# A nanobody against bacterial redox-active disulfide protein 2

The starting design is a nanobody (VHH) that sits across a surface loop of its target, bacterial redox-active disulfide protein 2, and reaches a neighbouring helix and strand.

Target sequence: MVEAEAAKTIAGVKVLGSGCAKCHALEDATRAALAELHMETTIDHVTDFSQIATYGVMTTPALVVDDKVVSYGKVLKKDEAKALIQKVRG

Starting nanobody: QLQLVESGGGLVQAGGSLRLSCTASGSSDAMGWFRQGPGKEREFVASIETRKGDTYYADSVKGRFTISRDNAKNTLYLQMNSLKSEDTAVYYCAALTPDYYGYPTHHWGKGTRVTVSS

Folding the sequences together gives this model.
Amino acid sequence: MVEAEAAKTIAGVKVLGSGCAKCHALEDATRAALAELHMETTIDHVTDFSQIATYGVMTTPALVVDDKVVSYGKVLKKDEAKALIQKVRG
Amino acid sequence: QLQLVESGGGLVQAGGSLRLSCTASGSSDAMGWFRQGPGKEREFVASIETRKGDTYYADSVKGRFTISRDNAKNTLYLQMNSLKSEDTAVYYCAALTPDYYGYPTHHWGKGTRVTVSS
Repeated sequence: MVEAEAAKTIAGVKVLGSGCAKCHALEDATRAALAELHMETTIDHVTDFSQIATYGVMTTPALVVDDKVVSYGKVLKKDEAKALIQKVRG
Repeated sequence: QLQLVESGGGLVQAGGSLRLSCTASGSSDAMGWFRQGPGKEREFVASIETRKGDTYYADSVKGRFTISRDNAKNTLYLQMNSLKSEDTAVYYCAALTPDYYGYPTHHWGKGTRVTVSS
């Protein structure tokens, strides 16, 4: 069921960072990975560093998948992001 | 295991200054300070990236606190100026390293107490 599968993936994908070029590159790679996996491609971009720190990271850009920090302090390529997303979601 | 040992805490009057130190037993991708005030949850204070040296601060401490690192001594510092009673807390040194799979692993010191009196 498409509706049931969408409900299972409501917990979101987030990019943490100030909106610099590295943050946009990570967002683009992550969006491409989600599209290739046929997943929801909406990404929440968190820019307030006090909020970023609540995820337990101290560097940006960082990638969060379903409330798990899967990468920090680097820009992932599409295939790297795809692997990390699959590791979390399964 | 990465060990983090804080020092420099103490009692200080409002408006005063303290410098906290944290010595790490090994390398990390970033280091920082968190604090926990009486009856409050642990909150972020400041952090620094180990290689590039980029710094990040909570809004409540910007302009008053300065984070820095001495690479030769593998030591993190927090210079705290213009201290206020709300800065009273246990200050924890923290470090980030990747685990085998590349996920962040957090390392915490035991903390050093800072008390700001009026």

All structures and effects on binding here come from computational prediction, not measurement. Numbering is sequential along each chain, not by an antibody scheme.

The loop runs from target G56 to T60. Binder A30, F34, S47, A94 and L96 surround target M58, with S47 hydrogen-bonding to its backbone, and binder H106 bonds to the backbone of target G56. On the helix, binder F44 and Y56 cover target F49. Along the strand, binder D29, Y103 and P104 meet a patch formed by target V69, V70 and Y72.

Each variant mutates the reference, the best binder so far, and is compared with it.

## The loop and its surroundings

H106F is predicted to strengthen binding greatly. Histidine touches only target G56; phenylalanine gives up the backbone hydrogen bond but lies against target G56, V57 and M58. Binder P104 also replaces L96 against target V57. Broader nonpolar contact probably outweighs the lost bond, and this variant becomes the reference.

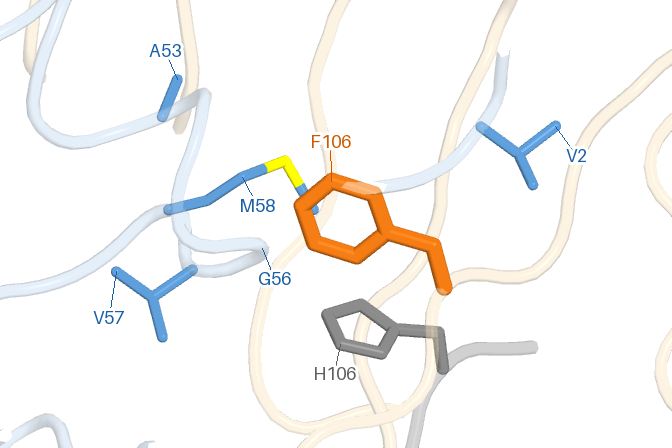
H106F beside target G56, V57 and M58, with the old side chain gray, the new one orange and target residues blue. In every panel, a dashed line is a polar contact in that particular model; the text follows the consensus of the predictions, so the two can differ.

M31V+T97I+Y101F is predicted to be strongly deleterious. Binder positions 31 and 101 still only graze target M58 and K87, respectively. Position 97 loses its faint contact with target Y72, and binder A94 leaves target M58. These small changes do not explain so large an effect.

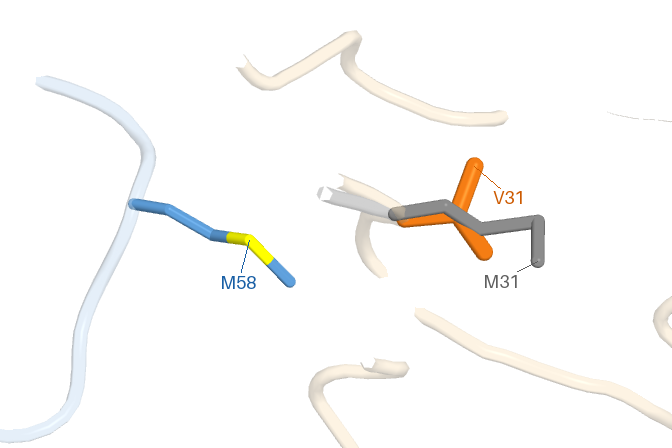
M31V beside target M58.

For D29I+K52W+Y103I, the prediction is much weaker binding, with no reliable placement of the nanobody. Isoleucine cannot keep the hydrogen bond from binder D29 to target Y72. That is one plausible cost, though the other two mutations may contribute.

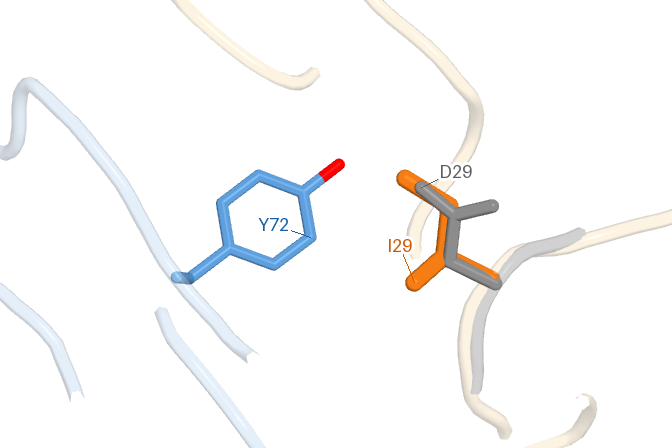
D29I near target Y72, overlaid on the reference pose.

A94Y+F106V is also predicted to weaken binding sharply. The variant's orientation is uncertain, but both original residues touch target M58. Tyrosine may crowd a space that fits alanine, while valine may be too short to cover the loop.

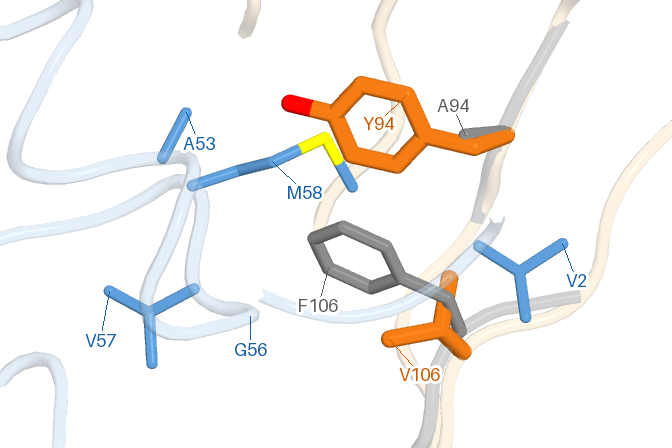
A94Y and F106V on the reference pose, near target G56, V57 and M58.

Y103S+P104I carries a large predicted penalty, and no dependable complex emerges. In the reference, binder Y103 only brushes target V69, whereas P104 rests on target V57, V69 and Y72. Replacing proline could disturb both that packing and the shape of the binder's loop.

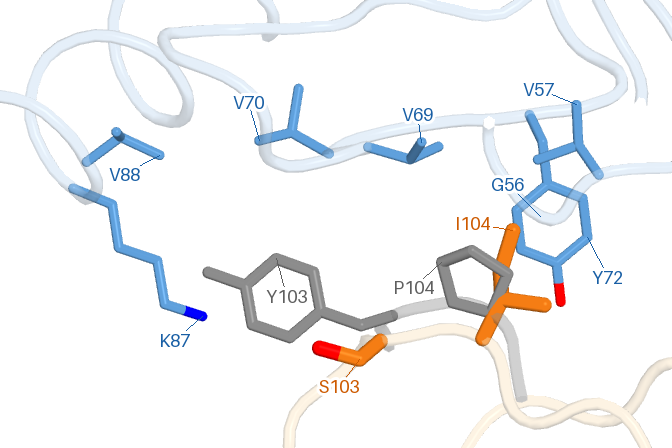
Y103S and P104I superimposed on the reference, with target V57, V69, V70 and Y72.

A30L+K52Q is predicted to be highly deleterious. The binding geometry is unresolved. Binder A30 lies directly against target M58, where leucine may be too bulky, but its effect cannot be separated from that of K52Q.

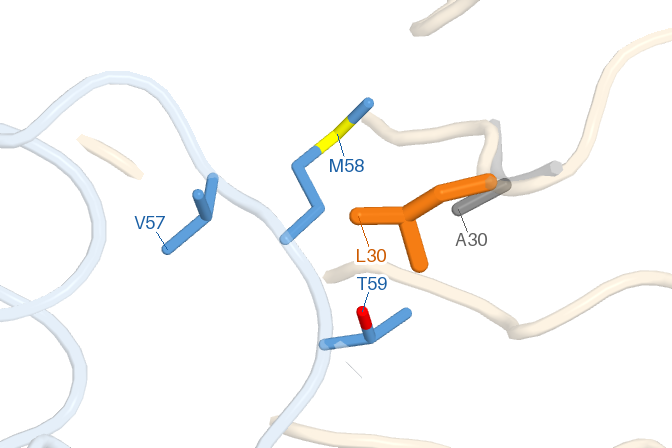
A30L placed on the reference pose, beside target V57, M58 and T59.

Predicted binding falls steeply with G32V+S47F+L96F. All three mutations add bulk near the target loop, and S47F removes the hydroxyl that bonds to the backbone of target M58. Crowding is a reasonable guess, without a trustworthy structure to confirm it.

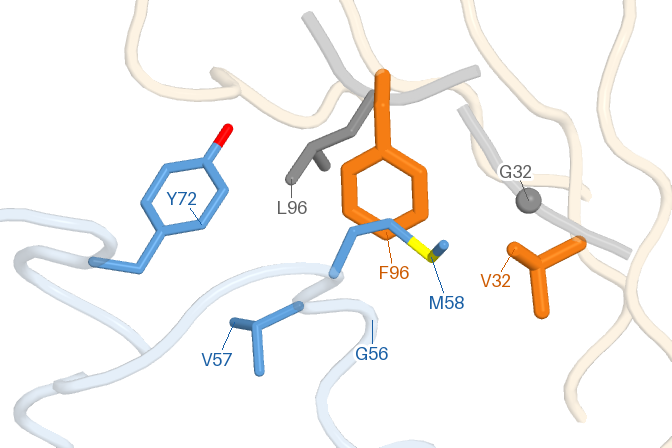
G32V and L96F with target G56, V57, M58 and Y72.

## The loop backbone and the patch at target G56

G32D+A94S+F106Y is predicted to weaken binding greatly, and its contacts cannot be assigned. Each mutation brings a polar group toward target M58. Burying a carboxylate or hydroxyl without a partner is costly, which may account for the result.

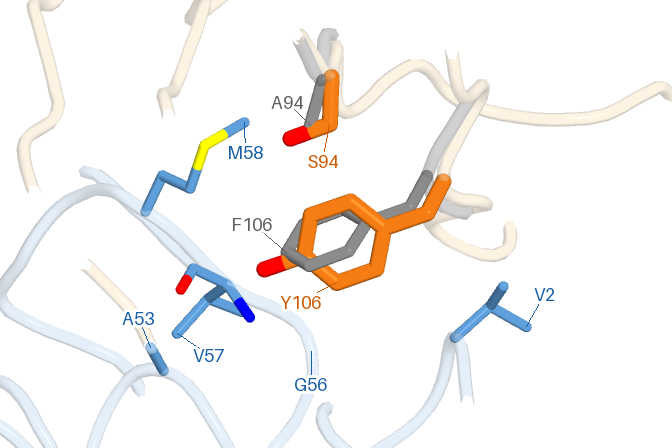
A94S and F106Y overlaid on the reference, near target A53, G56 and M58.

S47T+F106R is predicted to be neutral, so the reference stays. Threonine keeps the bond to the backbone of target M58 and adds contact with target F49. Arginine lies along target G56 and M58 and bonds to the backbone of target A53. Binder E49 also gains a backbone bond to target T60, and binder L96 gains loop packing. These gains may offset the contacts lost between position 106 and target V57, and between binder Y56 and target T59.

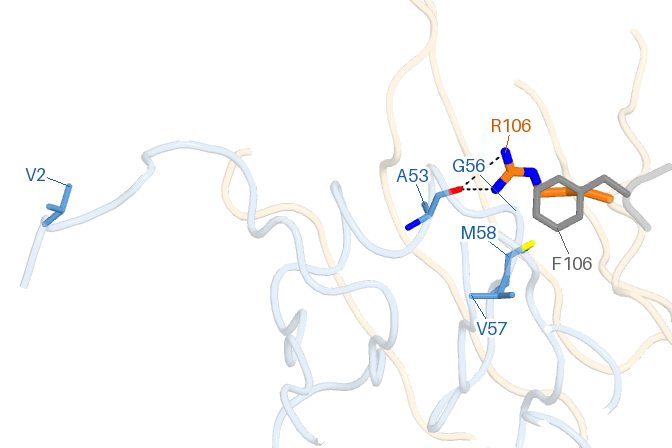
F106R among target A53, G56, V57 and M58.

D29V+G32S+F106L is strongly deleterious in the prediction, leaving no well-defined complex. Valine cannot hydrogen-bond to target Y72, serine adds bulk near target M58, and leucine lacks phenylalanine's flat face. Any of these could matter.

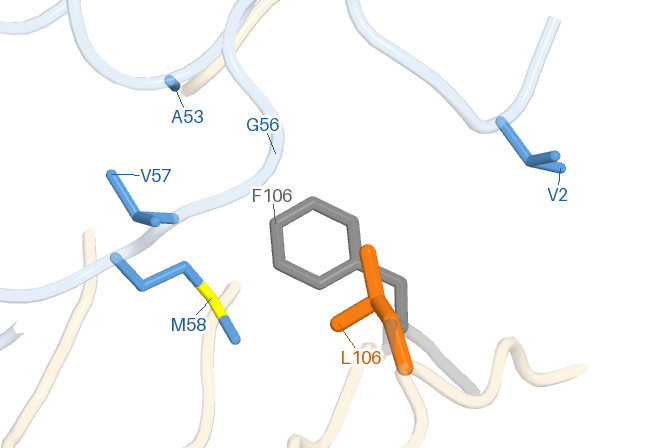
F106L on the reference pose, beside target G56, V57 and M58.

Much weaker binding is predicted for E49Q+L96K+F106W, again without a reliable orientation. The mutations neutralize a residue touching target T59, put a positive charge near target Y72, and enlarge the ring over the loop. This comparison cannot apportion the loss.

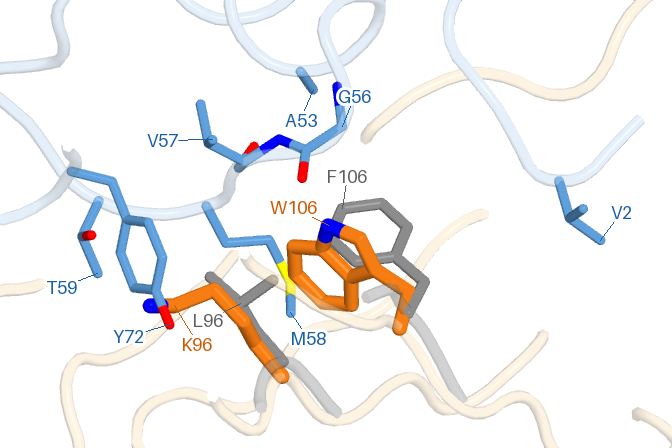
L96K and F106W superimposed on the reference, with target G56, M58, T59 and Y72.

F106W alone is predicted to be severely deleterious. The nanobody no longer settles convincingly, suggesting that the larger indole fits poorly where phenylalanine covers target G56, V57 and M58. This mutation could suffice to explain the preceding result, so E49Q and L96K remain unjudged.

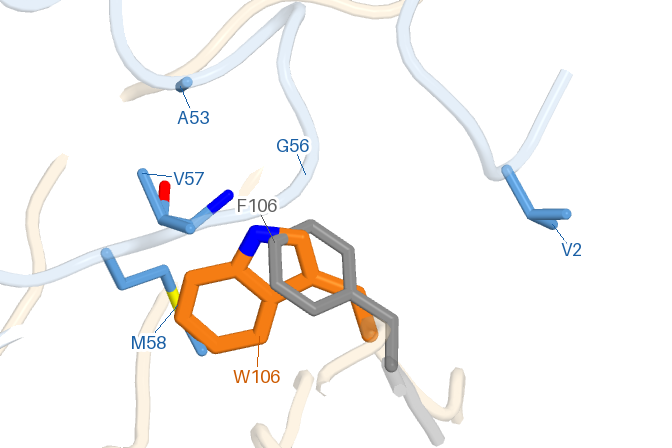
F106W overlaid on the reference pose, near target G56, V57 and M58.

L96E+F106M is predicted to be beneficial and becomes the reference. Where leucine packs only against target Y72, glutamate also contacts target V57 and M58. It hydrogen-bonds to the backbone of target M58 and T59, and to the T59 side chain. Methionine retains target G56 and M58. Binder E49 gains a backbone bond to target T60, while binder S47 loses its own to target M58. Exposed loop backbone suits a carboxylate, so E96 is a plausible source of the gain, although it is not tested alone.

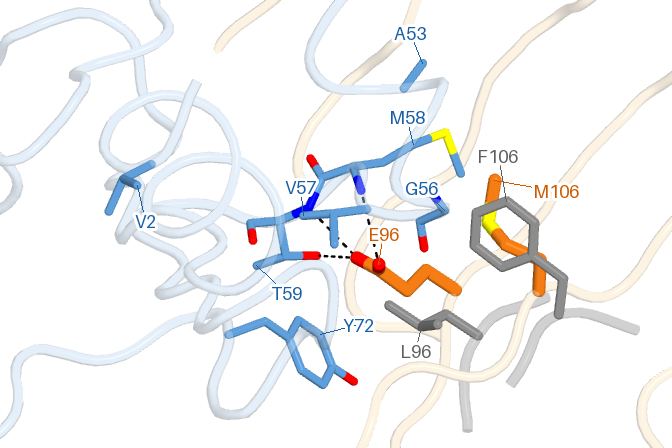
L96E and F106M with target G56, V57, M58, T59 and Y72.

## The flanks of the loop and the rim

E49M+Y56V+E96W is predicted to weaken binding drastically, and the resulting arrangement is uncertain. The variant removes the carboxylates that bond to target M58, T59 and T60, along with an aromatic ring against target F49. Losing that polar network is a likely contributor.

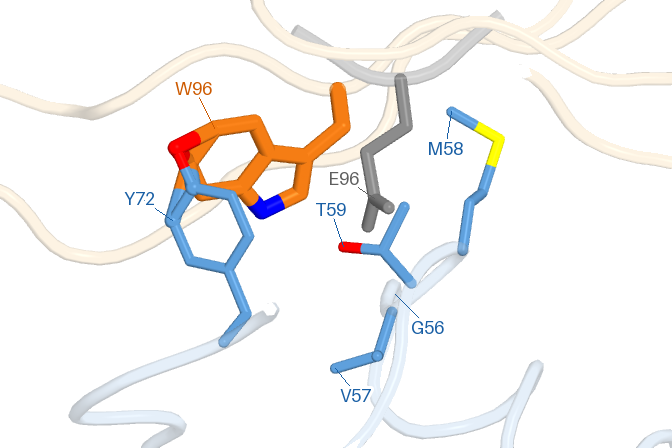
E96W beside target V57, M58, T59 and Y72.

Y56H+P98F+Y103F brings a large predicted loss. Binder positions 56 and 98 still touch target F49 and Y72, respectively, but position 103 leaves target V70. Target Y72 loses its bond to binder D29 and its packing with binder E96, and binder F34 parts from target M58. The disturbance appears to spread beyond the mutated sites.

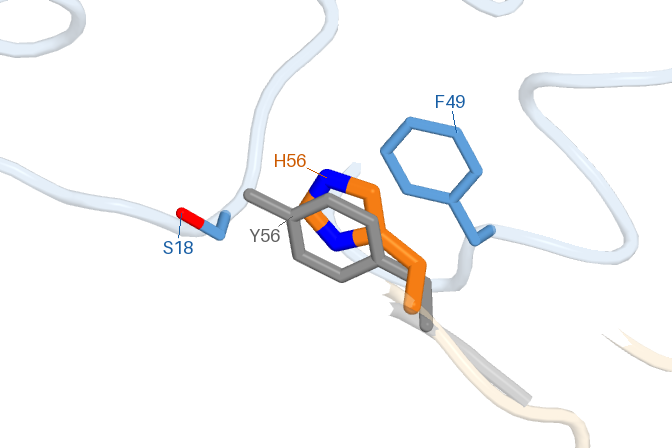
Y56H next to target S18 and F49.

E49S+A94M+M106Y is predicted to be very deleterious, with no clear binding mode. Serine may be too short to keep glutamate's bonds to target T60, and the two larger residues may crowd target M58.

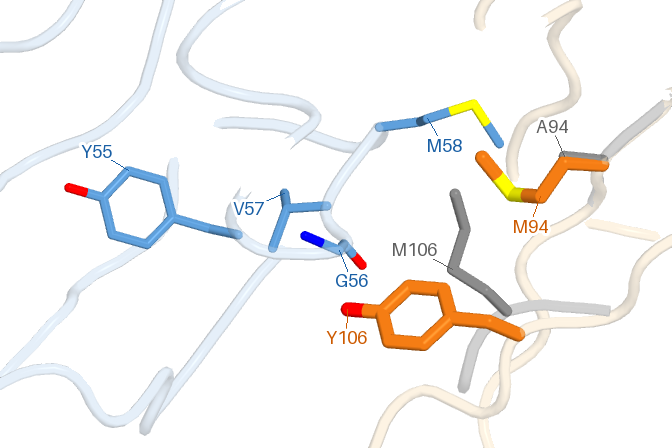
A94M and M106Y placed on the reference pose, near target Y55, G56, V57 and M58.

M31V leaves predicted binding essentially unchanged and is not carried forward. Either side chain only skims target M58. This points toward T97I or Y101F as the cause of the earlier loss involving M31V, though the reference has since changed.

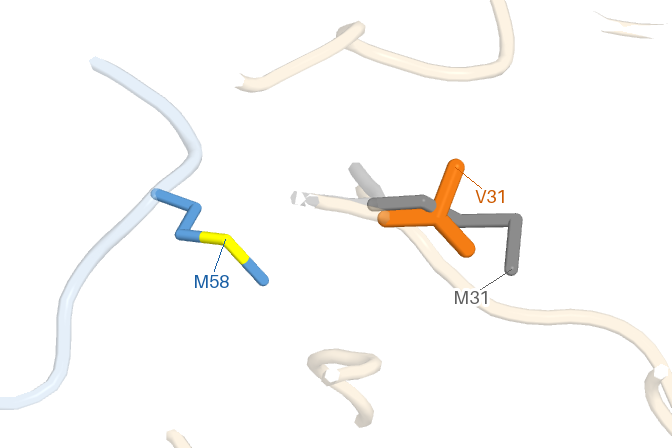
M31V next to target M58.

K52D+D54S+M106F is predicted to strengthen binding and becomes the reference. Phenylalanine regains target V57, and binder E49 adds packing against target T59. Neither binder D52 nor S54 makes a lasting contact, but replacing K52 removes a positive charge near target K22. Better packing and less repulsion may both contribute.

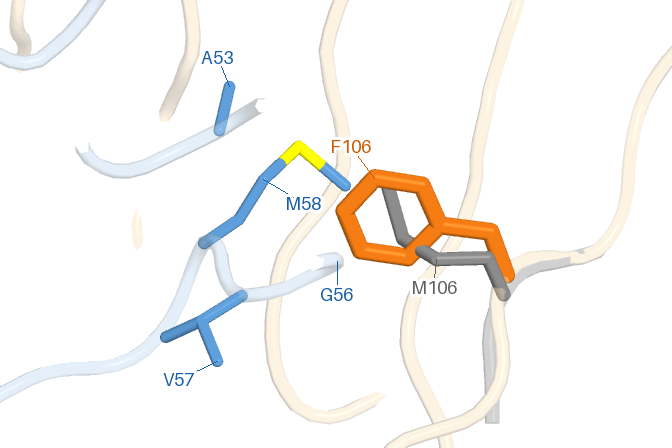
M106F with target A53, G56, V57 and M58.

## The whole interface

This last variant is the best overall. It differs from the start by K52D+D54S+L96E+H106F and is predicted to bind far more strongly, through a confidently modelled interface.

Final nanobody: QLQLVESGGGLVQAGGSLRLSCTASGSSDAMGWFRQGPGKEREFVASIETRDGSTYYADSVKGRFTISRDNAKNTLYLQMNSLKSEDTAVYYCAAETPDYYGYPTFHWGKGTRVTVSS

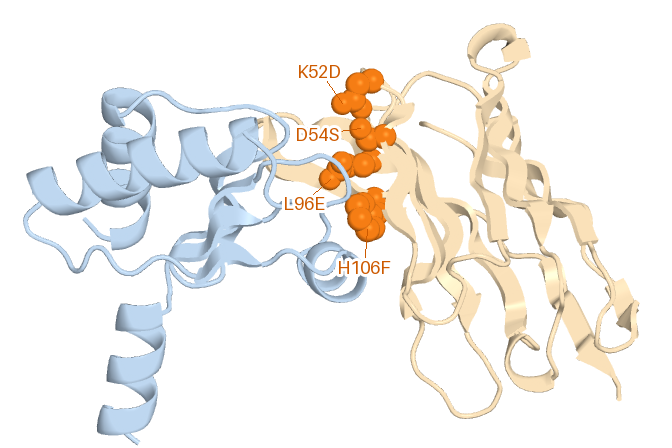
The final complex, with the target pale blue, the binder pale orange and side chains that differ from the start as orange spheres.

The predictions favor a binder that covers the loop's nonpolar side chains while hydrogen-bonding to its backbone. Binder A30, F34, S47 and F106 enclose target M58, and glutamates at binder 49 and 96 engage target M58 through T60. Phenylalanine has the best support at 106, with methionine and arginine tolerated in combinations. On the flanks, the favored design keeps aromatic F44 and Y56 against the target helix, D29 bonded to target Y72, and P98, Y103 and P104 along the target strand.

The predictions argue against tryptophan at binder 106. More tentatively, because the mutations come in groups, they disfavor enlarging binder A30, G32 or A94, removing the carboxylates at 29, 49 and 96, or keeping a positive charge near target K22.